User: The target is a carboxymuconolactone decarboxylase-like domain-containing protein from Croceibacterium.

Target sequence: MYDFIDRPLVRQDRNVQLFVWSMRQWASAALDGRCVCRLVSCAFRSAELKDAVEPLHQAMHALCHHGHTSMRFGAVQRSAITEHEAILLSALIAAGNGQHRTLDTICTALVTSEAAPVLSASLQALSGAFADAELGFATVNG

Starting nanobody, numbered sequentially: DVQLQESGGGLVQAGGSLRLSCAASGSISSFKSMGWWRQAPGKEREFVARIKNDGGTRLADSVKGRFTISIDSAENTLALQMNRLKPEDTAVYYCFAYNSNVYWGQGTQVTVSS

In silico complex, binder last:
Amino acid sequence: MYDFIDRPLVRQDRNVQLFVWSMRQWASAALDGRCVCRLVSCAFRSAELKDAVEPLHQAMHALCHHGHTSMRFGAVQRSAITEHEAILLSALIAAGNGQHRTLDTICTALVTSEAAPVLSASLQALSGAFADAELGFATVNG
Amino acid sequence: DVQLQESGGGLVQAGGSLRLSCAASGSISSFKSMGWWRQAPGKEREFVARIKNDGGTRLADSVKGRFTISIDSAENTLALQMNRLKPEDTAVYYCFAYNSNVYWGQGTQVTVSS
């Protein structure tokens, strides 16, 4: 169930806002041909998420460089969460709940078979780093 | 929703030139940025060039001095002029556009024979 699709980003919990913002910033920098690491690294360190920097980089590299062209990321200023952003949030929740089969299924749908294991491992590490910062993506009764 | 359609790809000998075009279903002036990425066989997709709505351009180091990116407002198209082509430039070239979303075209094949 897609609880996030078309929802306003500013009304989401901090973990969702930080992840979606960081993904959009990473993609924007990559599309601009700029170094993708500096802005996100700075913000993550400020939020006690230093251990999430490398996993985010690995996940976004897989998505941008090996993702299917049908994927739609929001631009930085977009107010609403897109379908593909919602799918990625579901993957982070699955990782946080130890639902490895669900996570692997999502990853194989998003990127090539070559990149899917890297994306899965990166999203697990990302979810773990968020959890360690008290920003975990655990399923709540919803 | 915006649709992007690339054209102008084809087969060319090394040292030759090609001009790629990208047509948008909406007004091209509505985008903050447009550009090109490419994917060579067996390789990951990589940045080639982009142009911002303020006219600012950026090109990958591997194509600087050989490729030029421009917008033709009268034709409502983005263009990539590719000169002094090398076999390493062989790839599918994808147009992208950026406003409230990121949009991709379906790609056009460029093949540079030695």
């Amino acid at each position: 169930m897609y609880d996030f699709i078309d929802r306003p980003l500013v009304r989401q919990d901090r973990n969702v806002q930080l992840f979606v913002w960081s993904m959009r910033q990473w993609a924007s920098a990559a599309l601009d041909g700029r170094c993708v690491c500096r802005l996100v690294s700075c913000a993550f360190r400020s939020a006690e998420l230093k251990d999430a920097v490398e996993p985010l980089h690995q996940a976004m590299h897989a998505l941008c460089h090996h993702g299917h062209t049908s994927m739609r990321f929001g631009a930085v200023q977009r107010s609403a969460i897109t379908e593909h952003e919602a799918i990625l949030l579901s993957a982070l929740i699955a990782a946080g709940n130890g639902q490895h089969r669900t996570l692997d299924t999502i990853c194989t749908a998003l990127v090539t078979s070559e990149a899917a294991p890297v994306l899965s491992a990166s999203l697990q590490a990302l979810s773990g780093a968020f959890a360690d910062a008290e920003l975990g993506f655990a399923t709540v009764n919803g | 929703d915006v649709q992007l359609q690339e054209s102008g790809g084809g087969l060319v000998q090394a040292g030759g030139s090609l001009r790629l075009s990208c047509a948008a279903s909406g007004s091209i002036s509505s985008f903050k940025s447009m550009g090109w990425w490419r994917q060579a066989p067996g390789k990951e997709r990589e940045f080639v060039a982009r142009i911002k709505n303020d006219g600012g351009t950026r090109l990958a180091d591997s194509v600087k001095g050989r490729f030029t990116i421009s917008i033709d407002s009268a034709e409502n198209t983005l263009a990539l002029q590719m000169n002094r082509l090398k076999p390493e430039d062989t790839a599918v070239y994808y147009c992208f556009a950026y406003n409230s979303n990121v949009y991709w075209g379906q790609g056009t094949q460029v093949t540079v024979s030695s």

All structures and binding changes here are computed predictions, not measurements.

The binder's R50, in CDR2, forms a salt bridge with target D32. Assume R50->Y is introduced. Is binding predicted to drop?

Model: Yes, it's predicted to drop sharply, and the binder can no longer be placed reliably. A stiff, bulky ring probably cannot meet target D32 as arginine does.

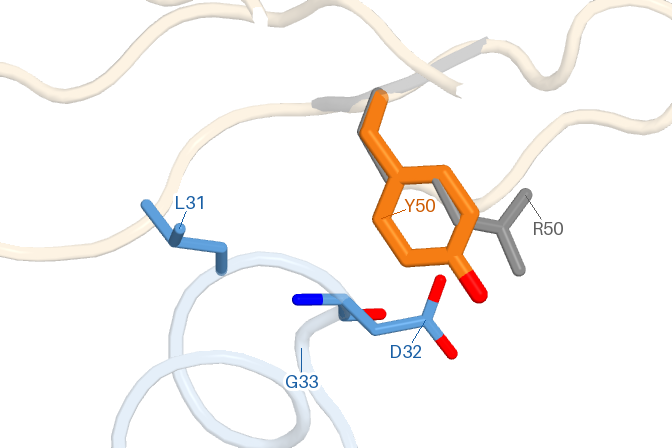
R50->Y overlaid on the earlier pose, with the old side chain gray, the new one orange, and target L31, D32 and G33 blue. Here and below, any dashes link polar atoms that lie close in one sampled model; the description keeps to bonds found in a majority of the models.

User: The binder's K32, in CDR1, grazes target Q77, while R58, in CDR2, touches target G33 and hydrogen-bonds to the D32 backbone. Do K32->H and R58->Y together weaken or strengthen predicted binding?

Model: They weaken it greatly, leaving no dependable model of the complex. Losing the backbone bond may matter, but the swaps' effects cannot be separated.

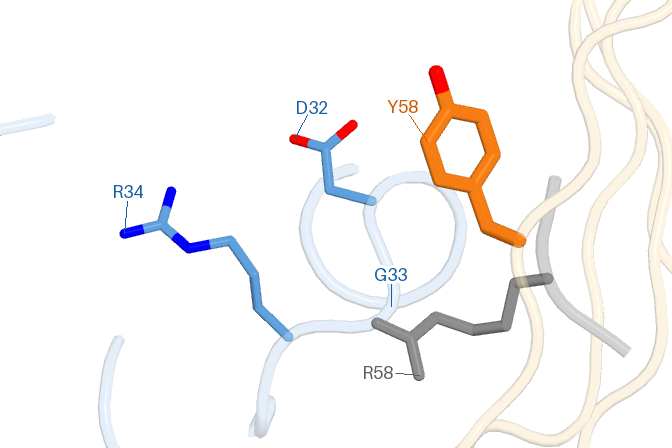
R58->Y beside target D32, G33 and R34.

User: The binder's R50 pairs with target D32, and F96, in CDR3, rests against target L31. If we make R50->L and F96->S, do we lose predicted affinity?

Model: Yes, it falls steeply, and no convincing arrangement emerges. Removing a salt bridge and a hydrophobic contact at once may be too much, though either loss could be responsible.

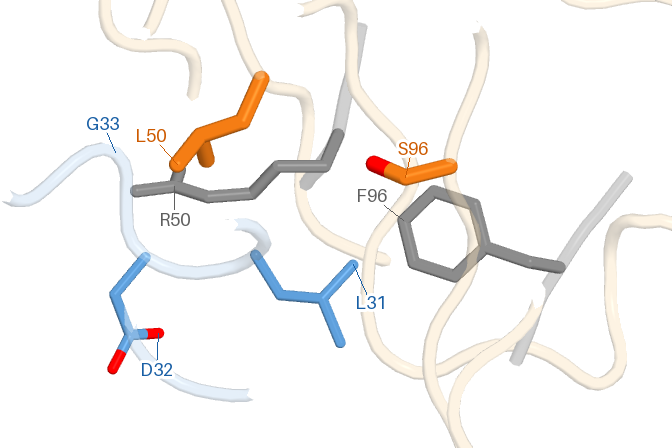
R50->L and F96->S near target L31, D32 and G33.

User: Assume F96->I alone is introduced, replacing that ring against target L31. Is binding predicted to drop?

Model: No, it's predicted to rise, and this becomes the running best. I96 only brushes target L31, and binder W104 loses its contact there, but framework R45 gains a hydrogen bond to the backbone of target C64. The smaller side chain may let the binder settle differently.

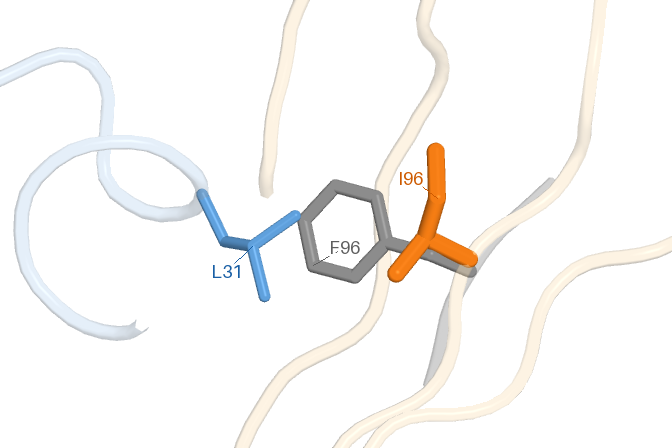
F96->I next to target L31.

User: With I96 carried forward, does R50->N, which gives up the salt bridge to target D32, weaken or strengthen predicted binding?

Model: Neither; it's about steady, so R50 stays. N50 touches and hydrogen-bonds to target D32, suggesting that a neutral amide can stand in for the charge. Elsewhere, binder W37 loses touch with target A30, and binder K52 nears the similarly charged target R34.

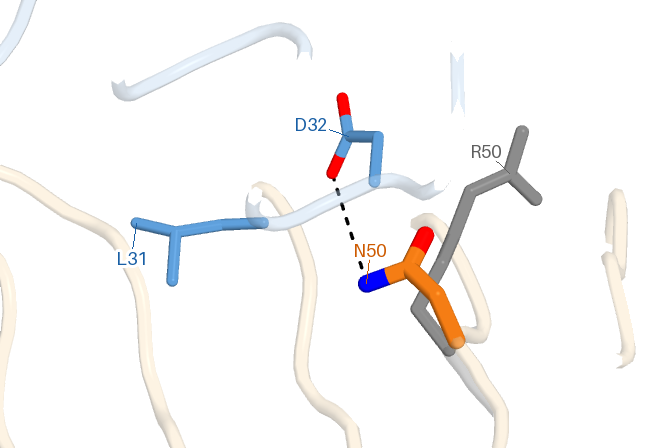
R50->N with target L31 and D32.

User: If we make R50->K, keeping a positive charge where arginine pairs with target D32, do we lose predicted affinity?

Model: Yes, it falls a long way, with no trustworthy placement. Since asparagine is tolerated, hydrogen-bond geometry probably matters more than charge: arginine and asparagine both end in flat donor groups, which lysine lacks.

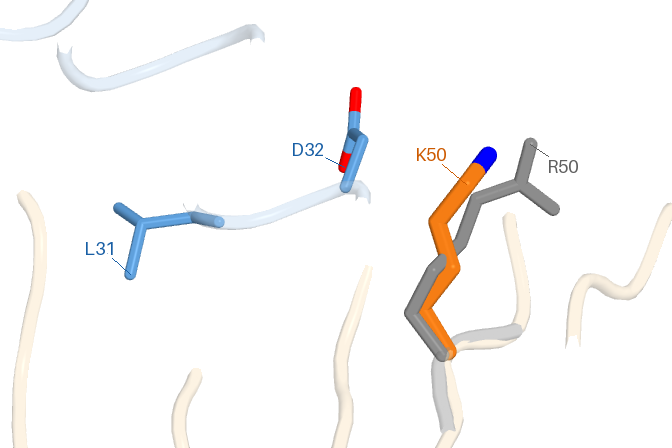
R50->K with target L31 and D32.

User: The binder's S100, in CDR3, bonds backbone to backbone with target A75. Assume S100->I is introduced. Is binding predicted to drop?

Model: No, it's predicted to stay roughly level, and the swap isn't kept. I100 adds contact with target R78 and retains the backbone bond, which presumably needs no serine hydroxyl.

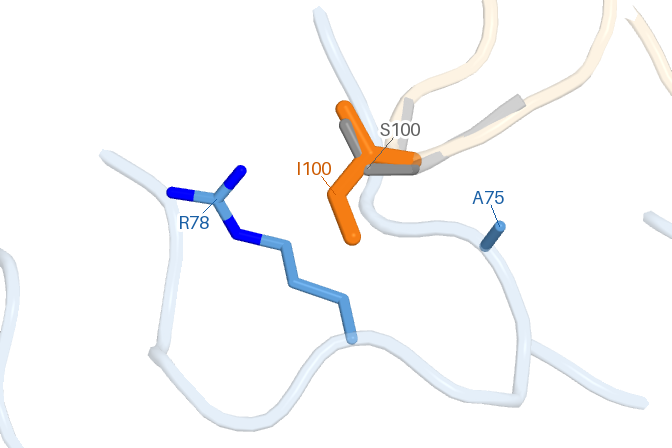
S100->I beside target A75 and R78.

User: The binder's R58 touches target G33 and bonds to the D32 backbone. Does R58->K weaken or strengthen modelled binding?

Model: Neither; it changes little, and R58 remains. Lysine keeps the contact with target G33 but loses the hydrogen bond, so that bond seems dispensable.

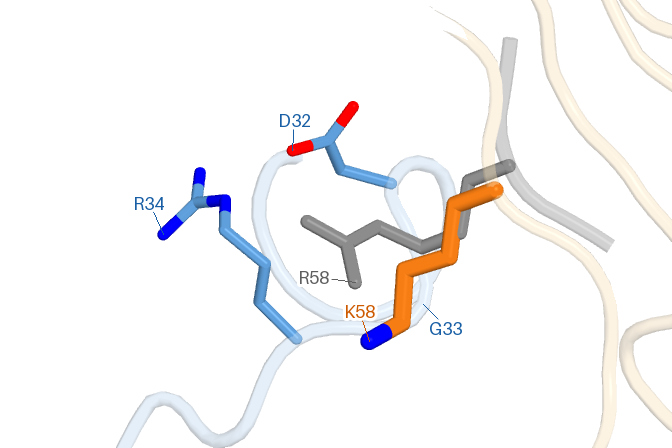
R58->K beside target D32, G33 and R34.

User: The binder's N101, in CDR3, hydrogen-bonds to target R78. If we make N101->T, do we lose predicted affinity?

Model: No, we gain a great deal, and T101 joins I96 in the running best. Threonine keeps the bond and also leans against target R72. Binder K52 gains a salt bridge to target D32, while binder Y98 loses its bond to the backbone of target V76. Threonine's branched side chain may add useful surface and steady the loop.

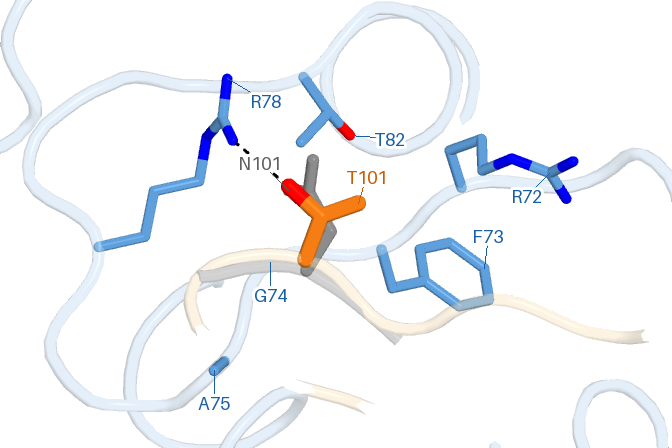
N101->T among target R72, F73, G74, A75, R78 and T82.

User: Assume R50->N is introduced on this background, again replacing the salt bridge to target D32. Is binding predicted to drop?

Model: No, it's predicted to hold about level, so the running best is unchanged. The binder's N50, S33 and Y98 all hydrogen-bond to target D32. That network may offset both the lost charge pair and binder K52's approach to target R34.

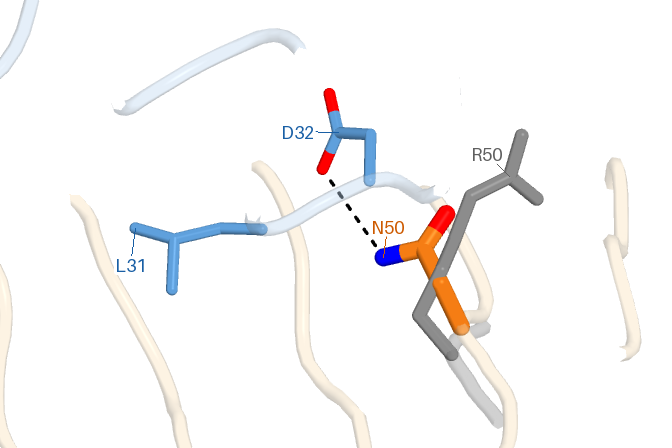
R50->N near target L31 and D32.

User: The binder's R50 pairs with target D32, and its S100 shares a backbone bond with target A75. Do R50->K and S100->G weaken or strengthen predicted binding?

Model: They weaken it severely, and the binder's position becomes uncertain. Lysine alone does this in an earlier step, so it may suffice here; glycine's effect is unknown.

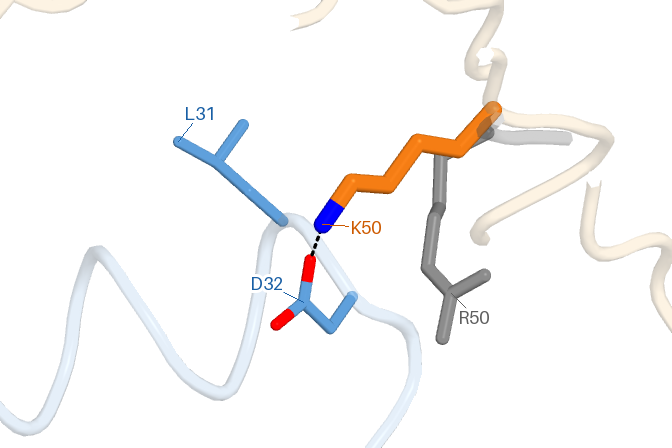
R50->K near target L31 and D32.

User: The binder's R50 still pairs with target D32, while its I96 just skims target L31. If we make R50->N and I96->F, do we lose predicted affinity?

Model: No, we gain it, and the running best now carries N50, F96 and T101. The binder's N50 and S33 hydrogen-bond to target D32, F96 lies against target L31, and framework W37 bonds to that leucine's backbone. Binder K52 loses its salt bridge and sits near target R34. Since R50->N alone is level, phenylalanine appears to help alongside N50, although isoleucine is favored in the earlier step with R50. Perhaps the shorter asparagine leaves the ring more room.

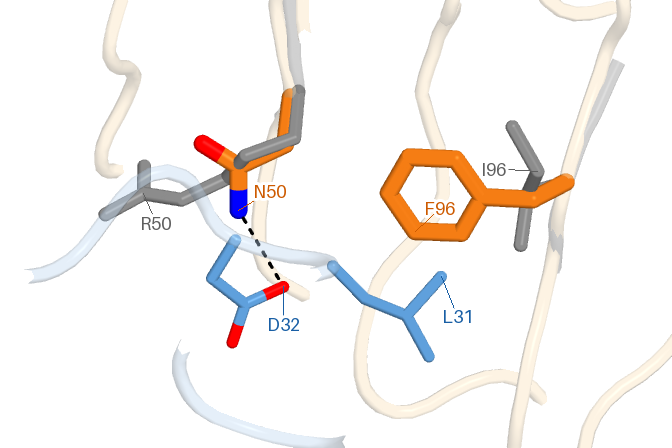
R50->N and I96->F with target L31 and D32.

User: The binder's S33, in CDR1, and N50 both hydrogen-bond to target D32. Assume S33->D and N50->R are introduced. Is binding predicted to drop?

Model: Yes, it's predicted to drop heavily. R50 restores its salt bridge, but D33 puts a negative charge beside target D32, and binder W37 loses its bond to target L31. Repulsion is a likely cause, though this step doesn't isolate it.

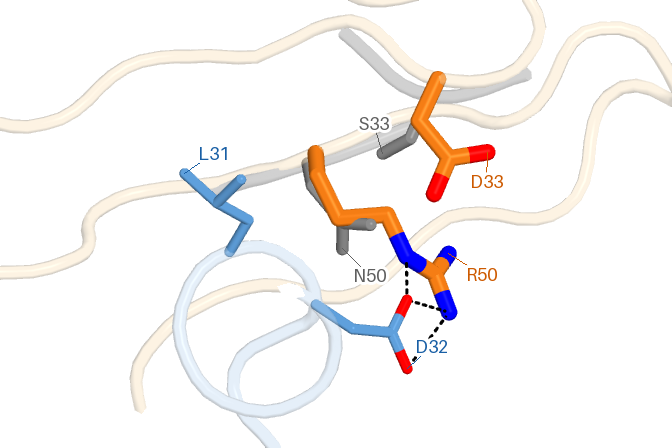
S33->D and N50->R with target L31 and D32.

User: The binder's F96 sits against target L31. Does F96->Y weaken or strengthen predicted binding?

Model: It weakens it greatly. Y96 keeps the contact and even bonds to the backbone of target L31, while binder K52 and R58 regain bonds to target D32. However, binder S33 loses its bond to that aspartate, and binder W37 leaves target C64. Accommodating the hydroxyl may disturb the fit, but the contacts don't clearly explain so large a loss.

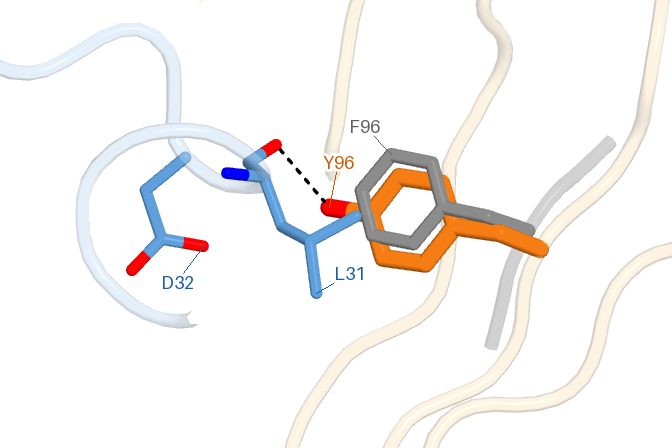
F96->Y beside target L31 and D32.

User: If we make N50->Y, replacing the amide that bonds to target D32, do we lose predicted affinity?

Model: Yes, it falls sharply, with no reliable complex to inspect. Tyrosine fares badly here on both backgrounds, which suggests its ring doesn't fit.

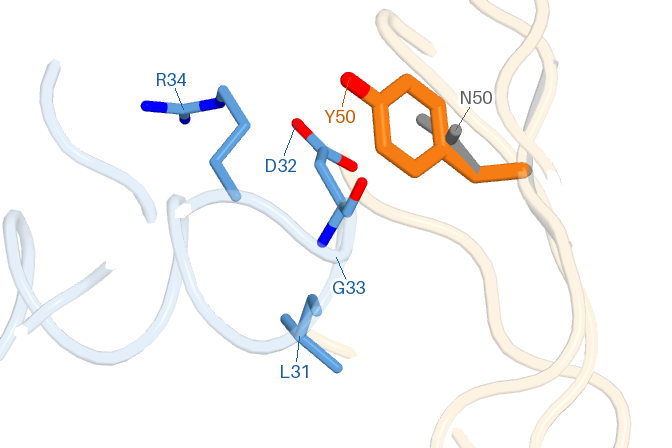
N50->Y overlaid on the earlier pose, with target L31, D32, G33 and R34.

User: The binder's K32 now hydrogen-bonds to target Q77. Its V102, in CDR3, touches target L31 and shares a backbone bond with target F73. Assume K32->Y and V102->I are introduced. Is binding predicted to drop?

Model: No, it's predicted to stay much the same, and neither swap is kept. Y32 hardly reaches target Q77, while I102 keeps valine's interactions and adds packing against target F73 and G74. The effects may cancel, or both may be small.

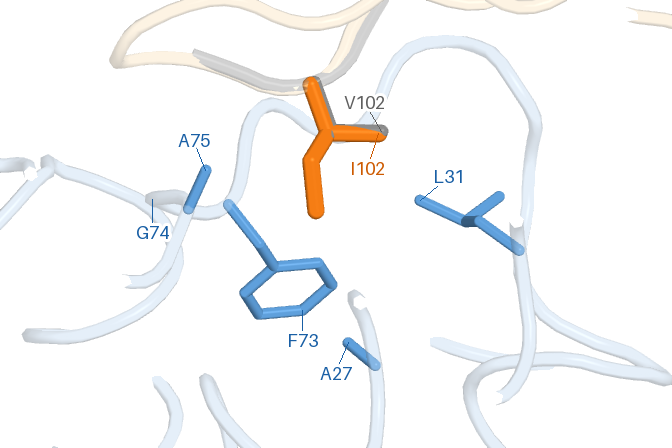
V102->I among target A27, L31, F73, G74 and A75.

User: Does S33->Q, replacing the binder's serine that bonds to target D32, weaken or strengthen modelled binding?

Model: It weakens it by a wide margin. Q33 loses that bond and merely grazes target L31. Binder N50 also loses its packing against target D32, although binder K52 and R58 gain bonds there. Glutamine is probably too long to take serine's place.

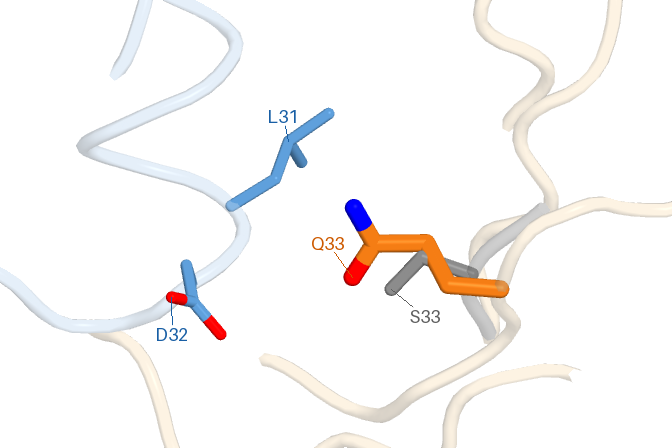
S33->Q near target L31 and D32.

User: In CDR3, S100 has its backbone bond to target A75 and now touches target R78, while Y103 rests on target R72. If we make S100->D and Y103->F, do we lose predicted affinity?

Model: Yes, it falls steeply. Yet those contacts persist, and D100 adds a salt bridge to target R78. Binder Y98 loses contact with target L31, but the cause is unclear and neither swap can be singled out.

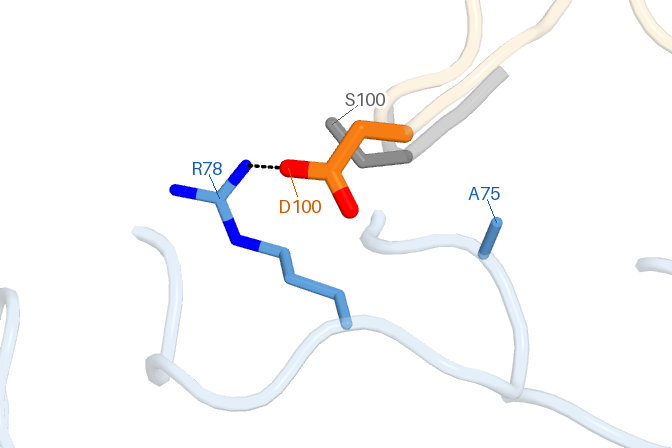
S100->D beside target A75 and R78.

User: Which design is best overall?

Model: The one carrying R50->N and N101->T, with F96 restored, which is predicted to bind far better than the start.

Its sequence: DVQLQESGGGLVQAGGSLRLSCAASGSISSFKSMGWWRQAPGKEREFVANIKNDGGTRLADSVKGRFTISIDSAENTLALQMNRLKPEDTAVYYCFAYNSTVYWGQGTQVTVSS

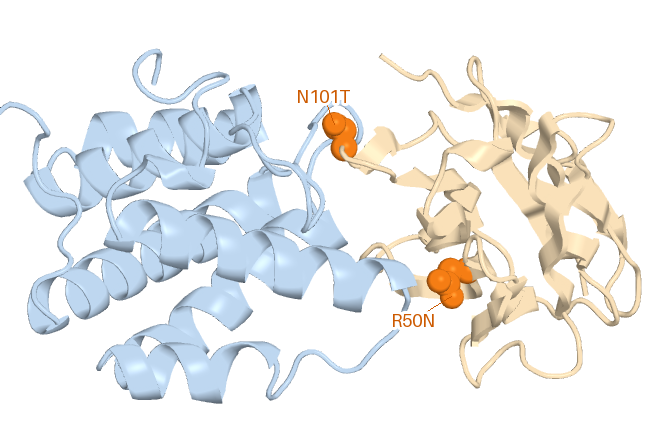
The final complex, with the target pale blue, the binder pale orange, and the changed side chains N50 and T101 as orange spheres.

User: What does this target want from a binder?

Model: The predictions favor hydrophobic cover for target L31, supplied by the binder's W37, F47, F96, Y98, V102 and W104. At target D32, they favor well-placed hydrogen-bond donors: the binder's S33, N50 and Y98. Binder positions 50 and 96 seem best chosen together, asparagine with phenylalanine ranking above arginine with isoleucine.

In CDR3, they favor a small, branched, polar threonine at 101, meeting target R72 and R78, flanked by backbone bonds from S100 and V102 to target A75 and F73. Framework E44 and R45 supply hydrogen bonds around target H65, though no swap tests them.

The predictions argue against tyrosine or lysine at binder position 50, tyrosine at 96, and glutamine or probably aspartate at 33. An extra salt bridge or hydrogen bond does not by itself ensure better predicted binding.